# Changing an antibody Fv against a bacterial DUF5615 domain-containing protein

Target sequence: MKVLLDESLPRRLKDALEGHDVSTVRDEDWDGKKNGELLELASGRFDVFVTPDQGFEHQQNLRRIDMGVIVLIAKTNRLVDYLPLVSRLLDALASRAAWPDHPRLRLTGRCT

Starting Fv, with heavy (HC) and light (LC) chains each numbered sequentially: VH: QVQLKESGPGLVQPSQTLSLTCTVSGFSLTYYWINWVRQATGRGLEWMGGVFNGELTGYNSALKSRLTITRDTSKSQVFLKMHSLQSEDTATYYCARDDLDSEGSDLGLDAWGQGTTVTVSS VL: DIQMTQSPASLSASLGETVTIECRASEDIDNYLAWYQQKPGKSPQLLIYNADNLETGVPSRFSGSGSGTQYSLKINSLQSEDVASYFCQHVNLLSSTFGGGTKLELK

Folding the sequences together gives this model.
């Protein structure tokens, strides 16, 4: 899958996501974009956006994009606290095709 | 002060299993990726693998079929087991750490053990 | 797996000279690169992380540069304690690779 990581996630997290085409918001030169702007830029280019920002759970314009959103919540924003969630994140990515029939994504859930 | 110390047998026979222990002090394994690196005499460094926890471990593809790296955080120890030893496995074996608690993107093995020499004799 | 090609394999230089060691990756590694110094009979020591950042305690005569697939380690004003082997590494949690090394000797 083509996966976009929010710039607030540790960049080394992408090392643990084998089998996917992973970019960061900074890799795309999109750092500093607001949530709605970022989703519009990424839609059609990426399959899933991974973010620690729980505000995406309430983002009403998600219904207008063709891209999944996973909210990844660790104890801290440090790599060491995200690595235990990698297996859940990979499972969520593998199940992406089984998400509801509605073309808009809903959040796969919280990885805590 | 930060220390890593490798221990194990200095001499093993071909086809046997190598078992090495890396004992750490001055830091918690909770926050570090521990790596094993080996070096044959007069040769370069070869990354063997690294461990964080039981679900997240990386291995050199050339060694993966016979190599297992595990850790016991409560004992401050990391273990290497390698099956089917041959003379080409004669080397100095190092453990080294990579900081996972960095807020930046600090990359690299910032502390190394002294190494332990393993000779595989026929 | 990413391959790391390091050159030269060996290098002789005089005190006070500037030397450069090259490291080439088989694909773009986005500055996931470290440099190590290994003095004879000793363990390796980290010199440079993130391609161009000096590790604490490393003399400023050492510098790293490069991007993408091409990286360099430079030693200005070579000193006798710089006699060592030098290694680059593509740093990756699950799949890491060292370069073949460069043995630096004094003339």

All structures and binding outcomes here are computed, not measured.

## 1. HC F52W

HC Phe52, in CDR-H2, rests on target Val80, Leu83 and Pro84. Is a colleague right that F52W binds more poorly than the starting design, our reference?

Prediction: Yes, binding weakens. Tryptophan touches the same residues, but HC Leu100 loses target Leu83, perhaps displaced by the larger ring.

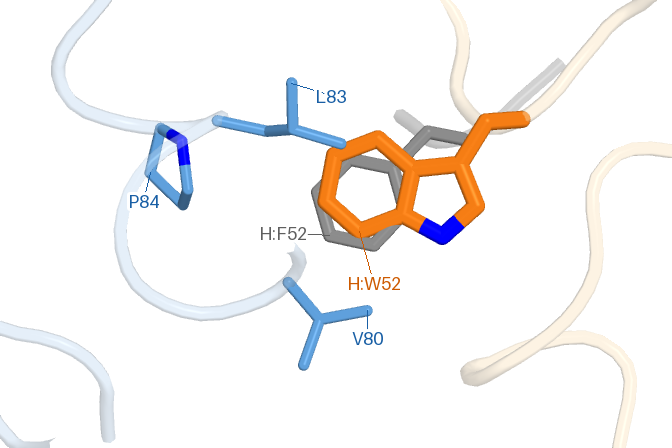
HC F52W beside target Val80, Leu83 and Pro84, with the old side chain gray, the new orange and the target blue. Dashes in these pictures mark polar contacts in a single prediction; the text follows the consensus of the predictions, so the two can differ.

## 2. HC F52W, D101N, S102T

F52W returns with two CDR-H3 changes. HC Asp101 forms a salt bridge with target Arg78, while HC Ser102 has no lasting contact. Would this candidate beat the reference?

Prediction: Most likely, yes, and it becomes the reference. HC Asn101 trades the bridge for a backbone hydrogen bond to target Arg78 and packing against Val80. HC Thr102 bonds backbone to backbone with target Leu79. Since F52W alone fell short, the loop changes probably help, by themselves or by accommodating tryptophan.

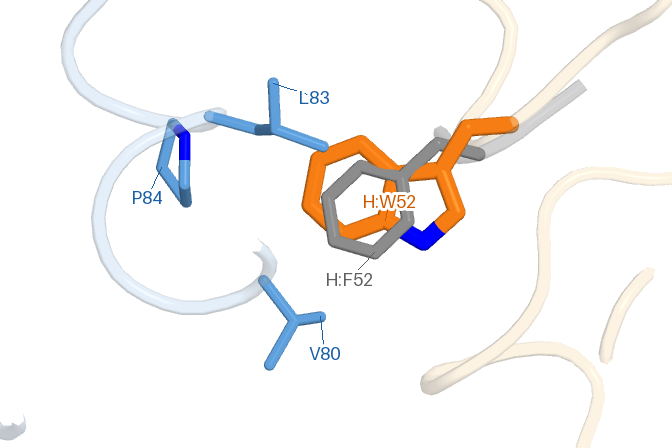
HC F52W with target Val80, Leu83 and Pro84.

## 3. HC N101P, L109M; LC Y32W

HC Asn101 contacts target Arg78 and Val80; HC Leu109 has no steady partner. LC Tyr32, in CDR-L1, hydrogen-bonds to target Arg11's backbone and lies against Arg11, Arg12 and Lys14. Do these changes improve binding?

Prediction: No, it becomes far worse, with no reliable bound arrangement. Proline may distort CDR-H3, or tryptophan may crowd the target's helix.

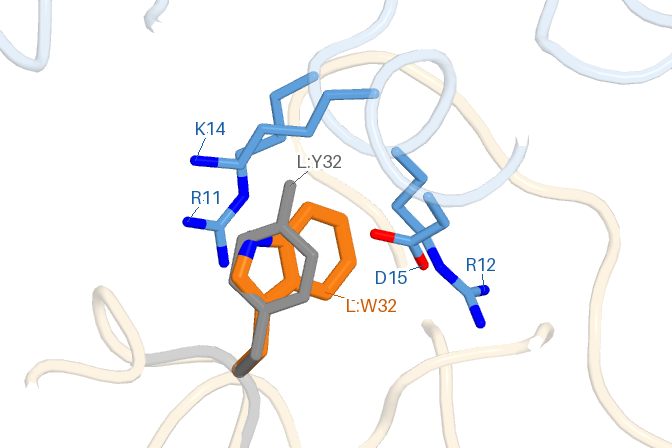
LC Y32W overlaid on the earlier pose, with target Arg11, Arg12, Lys14 and Asp15.

## 4. HC G104H; LC N31S, N92I

HC Gly104 grazes target Arg11 and Arg12, and LC Asn31 grazes Arg11. LC Asn92, in CDR-L3, lies against target Asp15. How do these changes alter the interaction?

Prediction: It is diminished. HC His104 finds no steady partner, while the LC contacts persist. Nonpolar isoleucine may suit a carboxylate poorly, though no change is tested alone.

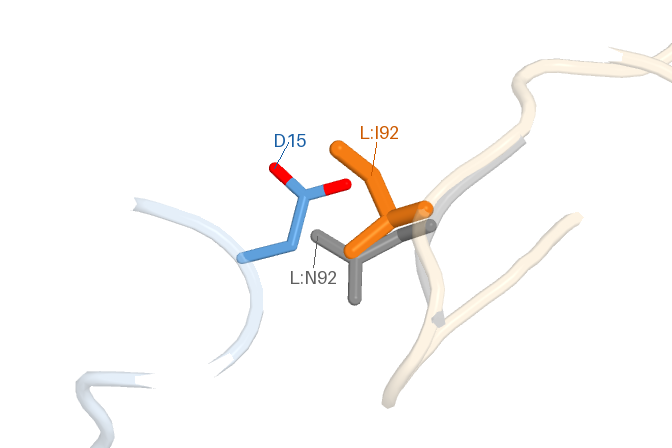
LC N92I beside target Asp15.

## 5. HC W33L, L107D; LC D30R

HC Trp33, in CDR-H1, makes no steady contact, and HC Leu107, in CDR-H3, leans on target Arg12. LC Asp30 forms a salt bridge and backbone hydrogen bond with target Arg11 but sits near the like-charged Asp27. Is a colleague right to expect poorer binding?

Prediction: No, this candidate binds more strongly and becomes the reference. LC Arg30 forms a salt bridge with target Asp27 and a hydrogen bond with Ser23, despite nearby Lys14. HC Asp107 still touches target Arg12, and HC Leu33 has no steady contact. Turning repulsion into attraction plausibly helps, but the three changes share the credit.

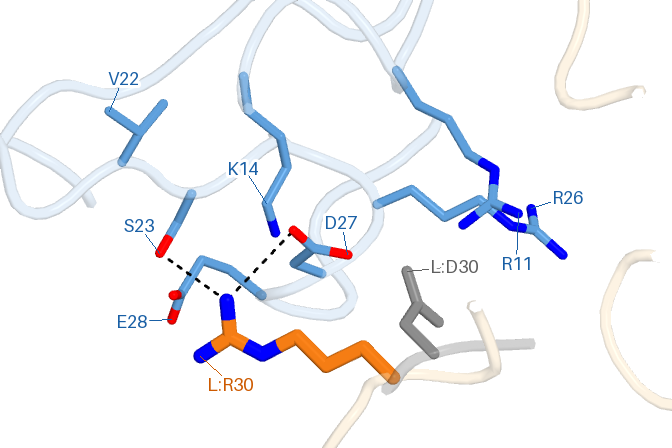
LC D30R among target residues including Arg11, Lys14, Ser23 and Asp27.

## 6. HC T102W, E103Q; LC N92K

HC Thr102 bonds to target Leu79's backbone, and HC Glu103 rests on target Asn77 and Arg78. LC Asn92 now hydrogen-bonds to target Asp15. Would this candidate outdo the reference?

Prediction: Probably not; it falls far short, and its placement is uncertain. Bulky tryptophan might disrupt the backbone pairing, although either other change could be responsible.

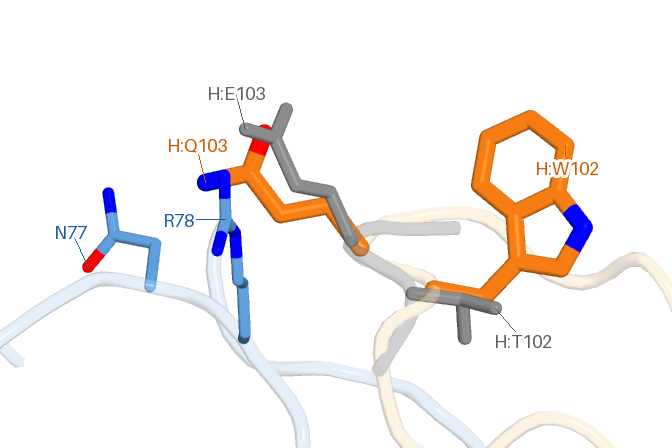
HC E103Q and T102W near target Asn77 and Arg78.

## 7. LC N92L

LC Asn92 both touches and hydrogen-bonds to target Asp15. Does leucine make the binder stick better?

Prediction: No, binding worsens. Leucine keeps the packing but loses the hydrogen bond, and neighboring LC Leu93 and Leu94 lose target Arg12 and Glu18, respectively. A new salt bridge between HC Asp107 and target Arg12 apparently cannot compensate. As with isoleucine, a nonpolar group seems ill suited here.

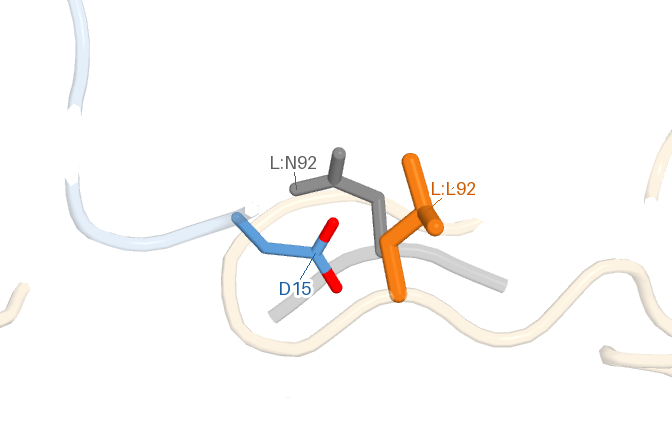
LC N92L beside target Asp15.

## 8. HC D107S

HC Asp107 lies against target Arg12. How does serine alter the interaction?

Prediction: Binding is about the same, so the reference stands. Serine only brushes target Arg12, while HC Asp106 now packs against it. The negative charge at HC position 107 therefore seems dispensable.

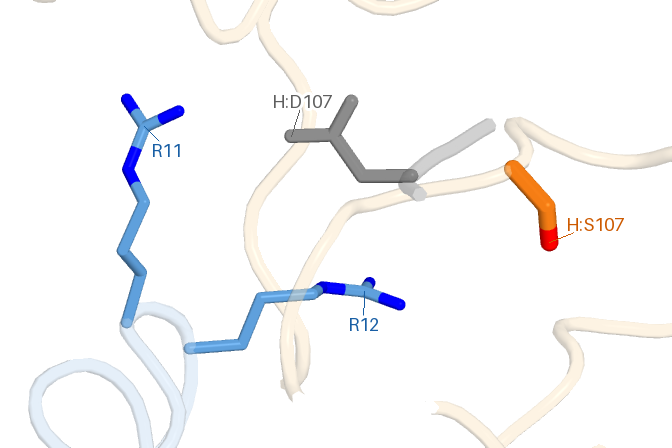
HC D107S near target Arg11 and Arg12.

## 9. HC E103D, D106L; LC Y32W

HC Glu103 touches target Asn77 and Arg78, and HC Asp106 has a backbone hydrogen bond with target Arg12. LC Tyr32 hydrogen-bonds to target Arg11 and rests on Arg11 and Lys14. Is a colleague right that this candidate binds more poorly?

Prediction: Yes, far more poorly, with no dependable docking. Both candidates containing Y32W fare badly, which suggests crowding, but removing an acid near the target's arginines could also matter.

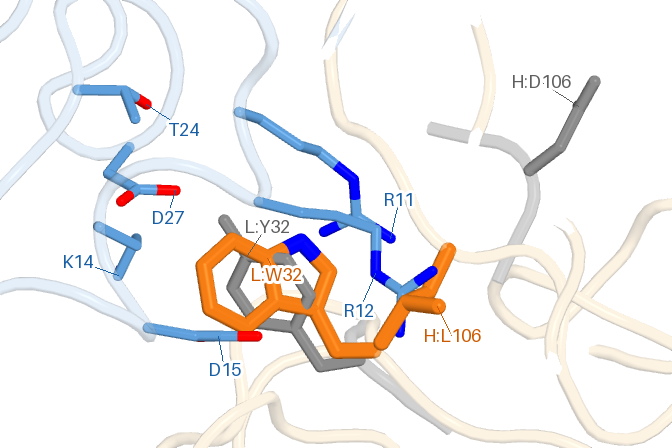
LC Y32W and HC D106L overlaid on the earlier pose, near target Arg11, Arg12, Lys14 and Asp15.

## 10. HC Y31F, S105G; LC L93Y

HC Tyr31, in CDR-H1, touches target Val80, and HC Ser105 touches target Arg11. LC Leu93 packs against target Arg12 and Asp15, with a backbone hydrogen bond to Asp15. Would this candidate beat the reference?

Prediction: Probably not; it falls far behind and has no convincing placement. Tyrosine may not fit leucine's space, or glycine may loosen CDR-H3.

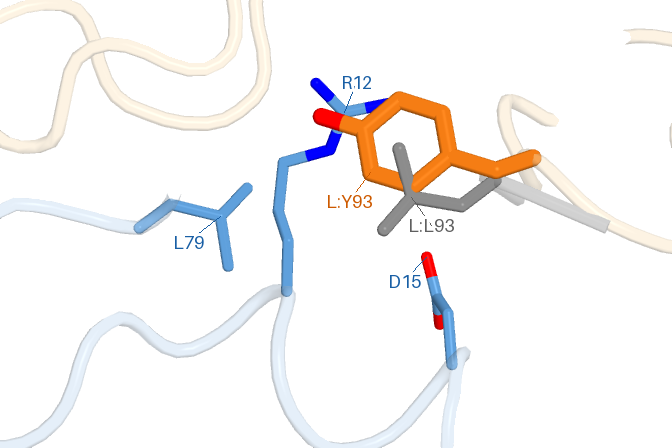
LC L93Y overlaid on the earlier pose, with target Arg12, Asp15 and Leu79.

## 11. LC Y32D

LC Tyr32 lies against target Arg11 and Lys14, hydrogen-bonding to the arginine. Does aspartate make the binder stick better?

Prediction: Yes, binding improves, giving a new reference. LC Asp32 forms salt bridges with both target residues, apparently outweighing repulsion from nearby Asp15. LC Arg30 also gains a hydrogen bond to target Val22's backbone. Made alone, this change suggests that complementary charge serves better here than an aromatic ring.

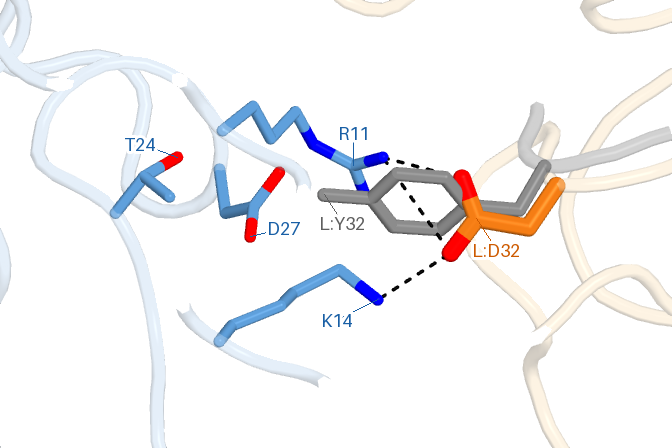
LC Y32D with target Arg11, Lys14, Thr24 and Asp27.

## 12. HC N101I, S105D; LC R30S

HC Asn101 touches target Val80, and HC Ser105 touches target Arg11. LC Arg30 contacts target Arg11, Lys14 and Val22 and forms a salt bridge with Asp27. How do these changes alter the interaction?

Prediction: It is greatly diminished. LC Ser30 keeps only a backbone hydrogen bond with target Arg11, both new HC residues merely skim the target, and HC Thr102 loses its bond to target Leu79. Losses in both loops probably contribute.

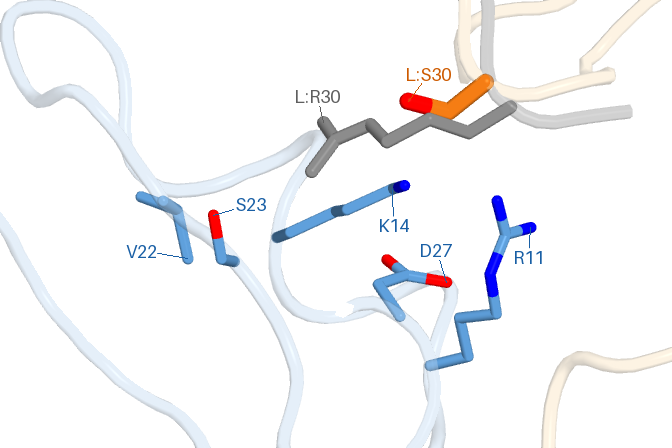
LC R30S with target Arg11, Lys14, Val22, Ser23 and Asp27.

## 13. LC L94M

LC Leu94, in CDR-L3, rests on target Ala16 and Glu18. Is a colleague right that methionine binds more poorly?

Prediction: No, binding is comparable, and leucine stays. Methionine retains target Glu18 but loses Ala16, suggesting that this contact matters little.

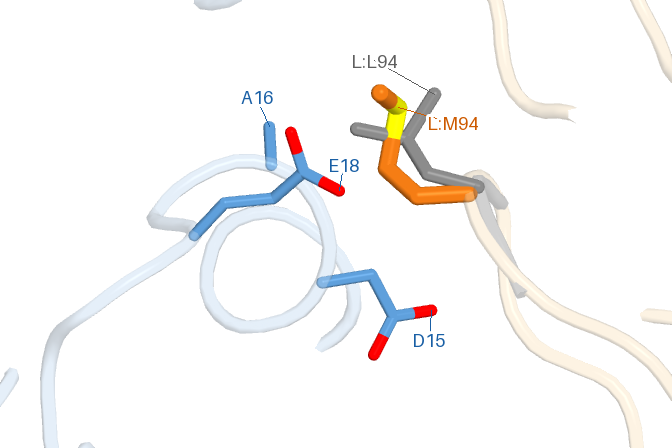
LC L94M near target Asp15, Ala16 and Glu18.

## 14. HC Y31W, E103W, S105A

HC Tyr31 touches target Val80, HC Glu103 touches target Asn77 and Arg78, and HC Ser105 touches target Arg11. Would this candidate surpass the reference?

Prediction: Probably not; it falls short. Both tryptophans keep the old partners, while alanine only grazes target Arg12. HC Gly104 gains a backbone bond with target Arg11, so the contacts give no clear explanation.

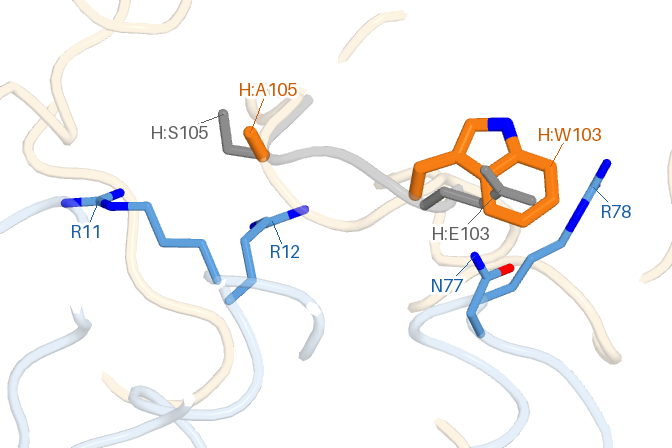
HC E103W and S105A with target Arg11, Arg12, Asn77 and Arg78.

## 15. LC L93D

LC Leu93 packs against target Arg12 and Asp15 and has a backbone hydrogen bond with the latter. Does aspartate improve binding?

Prediction: No, it becomes far worse, leaving no trustworthy bound structure. Aspartate probably sacrifices packing while bringing negative charge close to target Asp15.

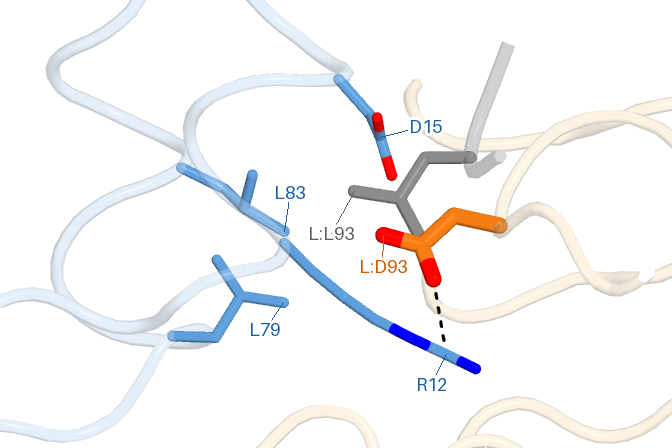
LC L93D with target Arg12, Asp15, Leu79 and Leu83.

## What the predictions favor

Candidate 11 is the best overall, predicted to bind far better than the start. It carries HC W33L, F52W, D101N, S102T and L107D, plus LC D30R and Y32D.

Final sequence: VH: QVQLKESGPGLVQPSQTLSLTCTVSGFSLTYYLINWVRQATGRGLEWMGGVWNGELTGYNSALKSRLTITRDTSKSQVFLKMHSLQSEDTATYYCARDDLNTEGSDDGLDAWGQGTTVTVSS VL: DIQMTQSPASLSASLGETVTIECRASEDIRNDLAWYQQKPGKSPQLLIYNADNLETGVPSRFSGSGSGTQYSLKINSLQSEDVASYFCQHVNLLSSTFGGGTKLELK

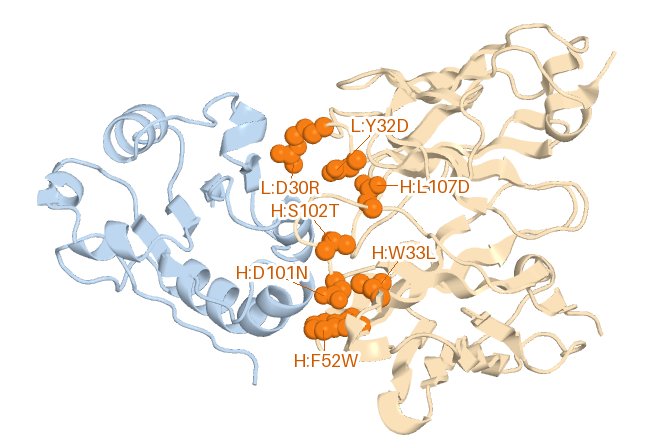
The final complex, with the target pale blue, the binder pale orange and changed side chains as orange spheres.

On the target's charged helical surface, the predictions favor matched charges: LC Asp32 for Arg11 and Lys14, and, less directly tested, LC Arg30 for Asp27. HC Asp98, never varied, pairs with target Arg12. Beside target Asp15, they favor hydrogen-bonding asparagine at LC 92 and leucine at LC 93.

The target's nonpolar patch of Val80, Leu83 and Pro84 is covered by HC Tyr31, Trp52, Leu56 and Leu100. Trp52 is favored only in company with HC Asn101 and Thr102, whose modest side chains accompany backbone pairing with target Leu79. HC 107 tolerates serine, and LC 94 methionine.

The predictions argue most directly against aspartate at LC 93 and leucine at LC 92. Tryptophan at LC 32 or HC 102, proline at HC 101 and tyrosine at LC 93 also look risky, though each appears only alongside other changes.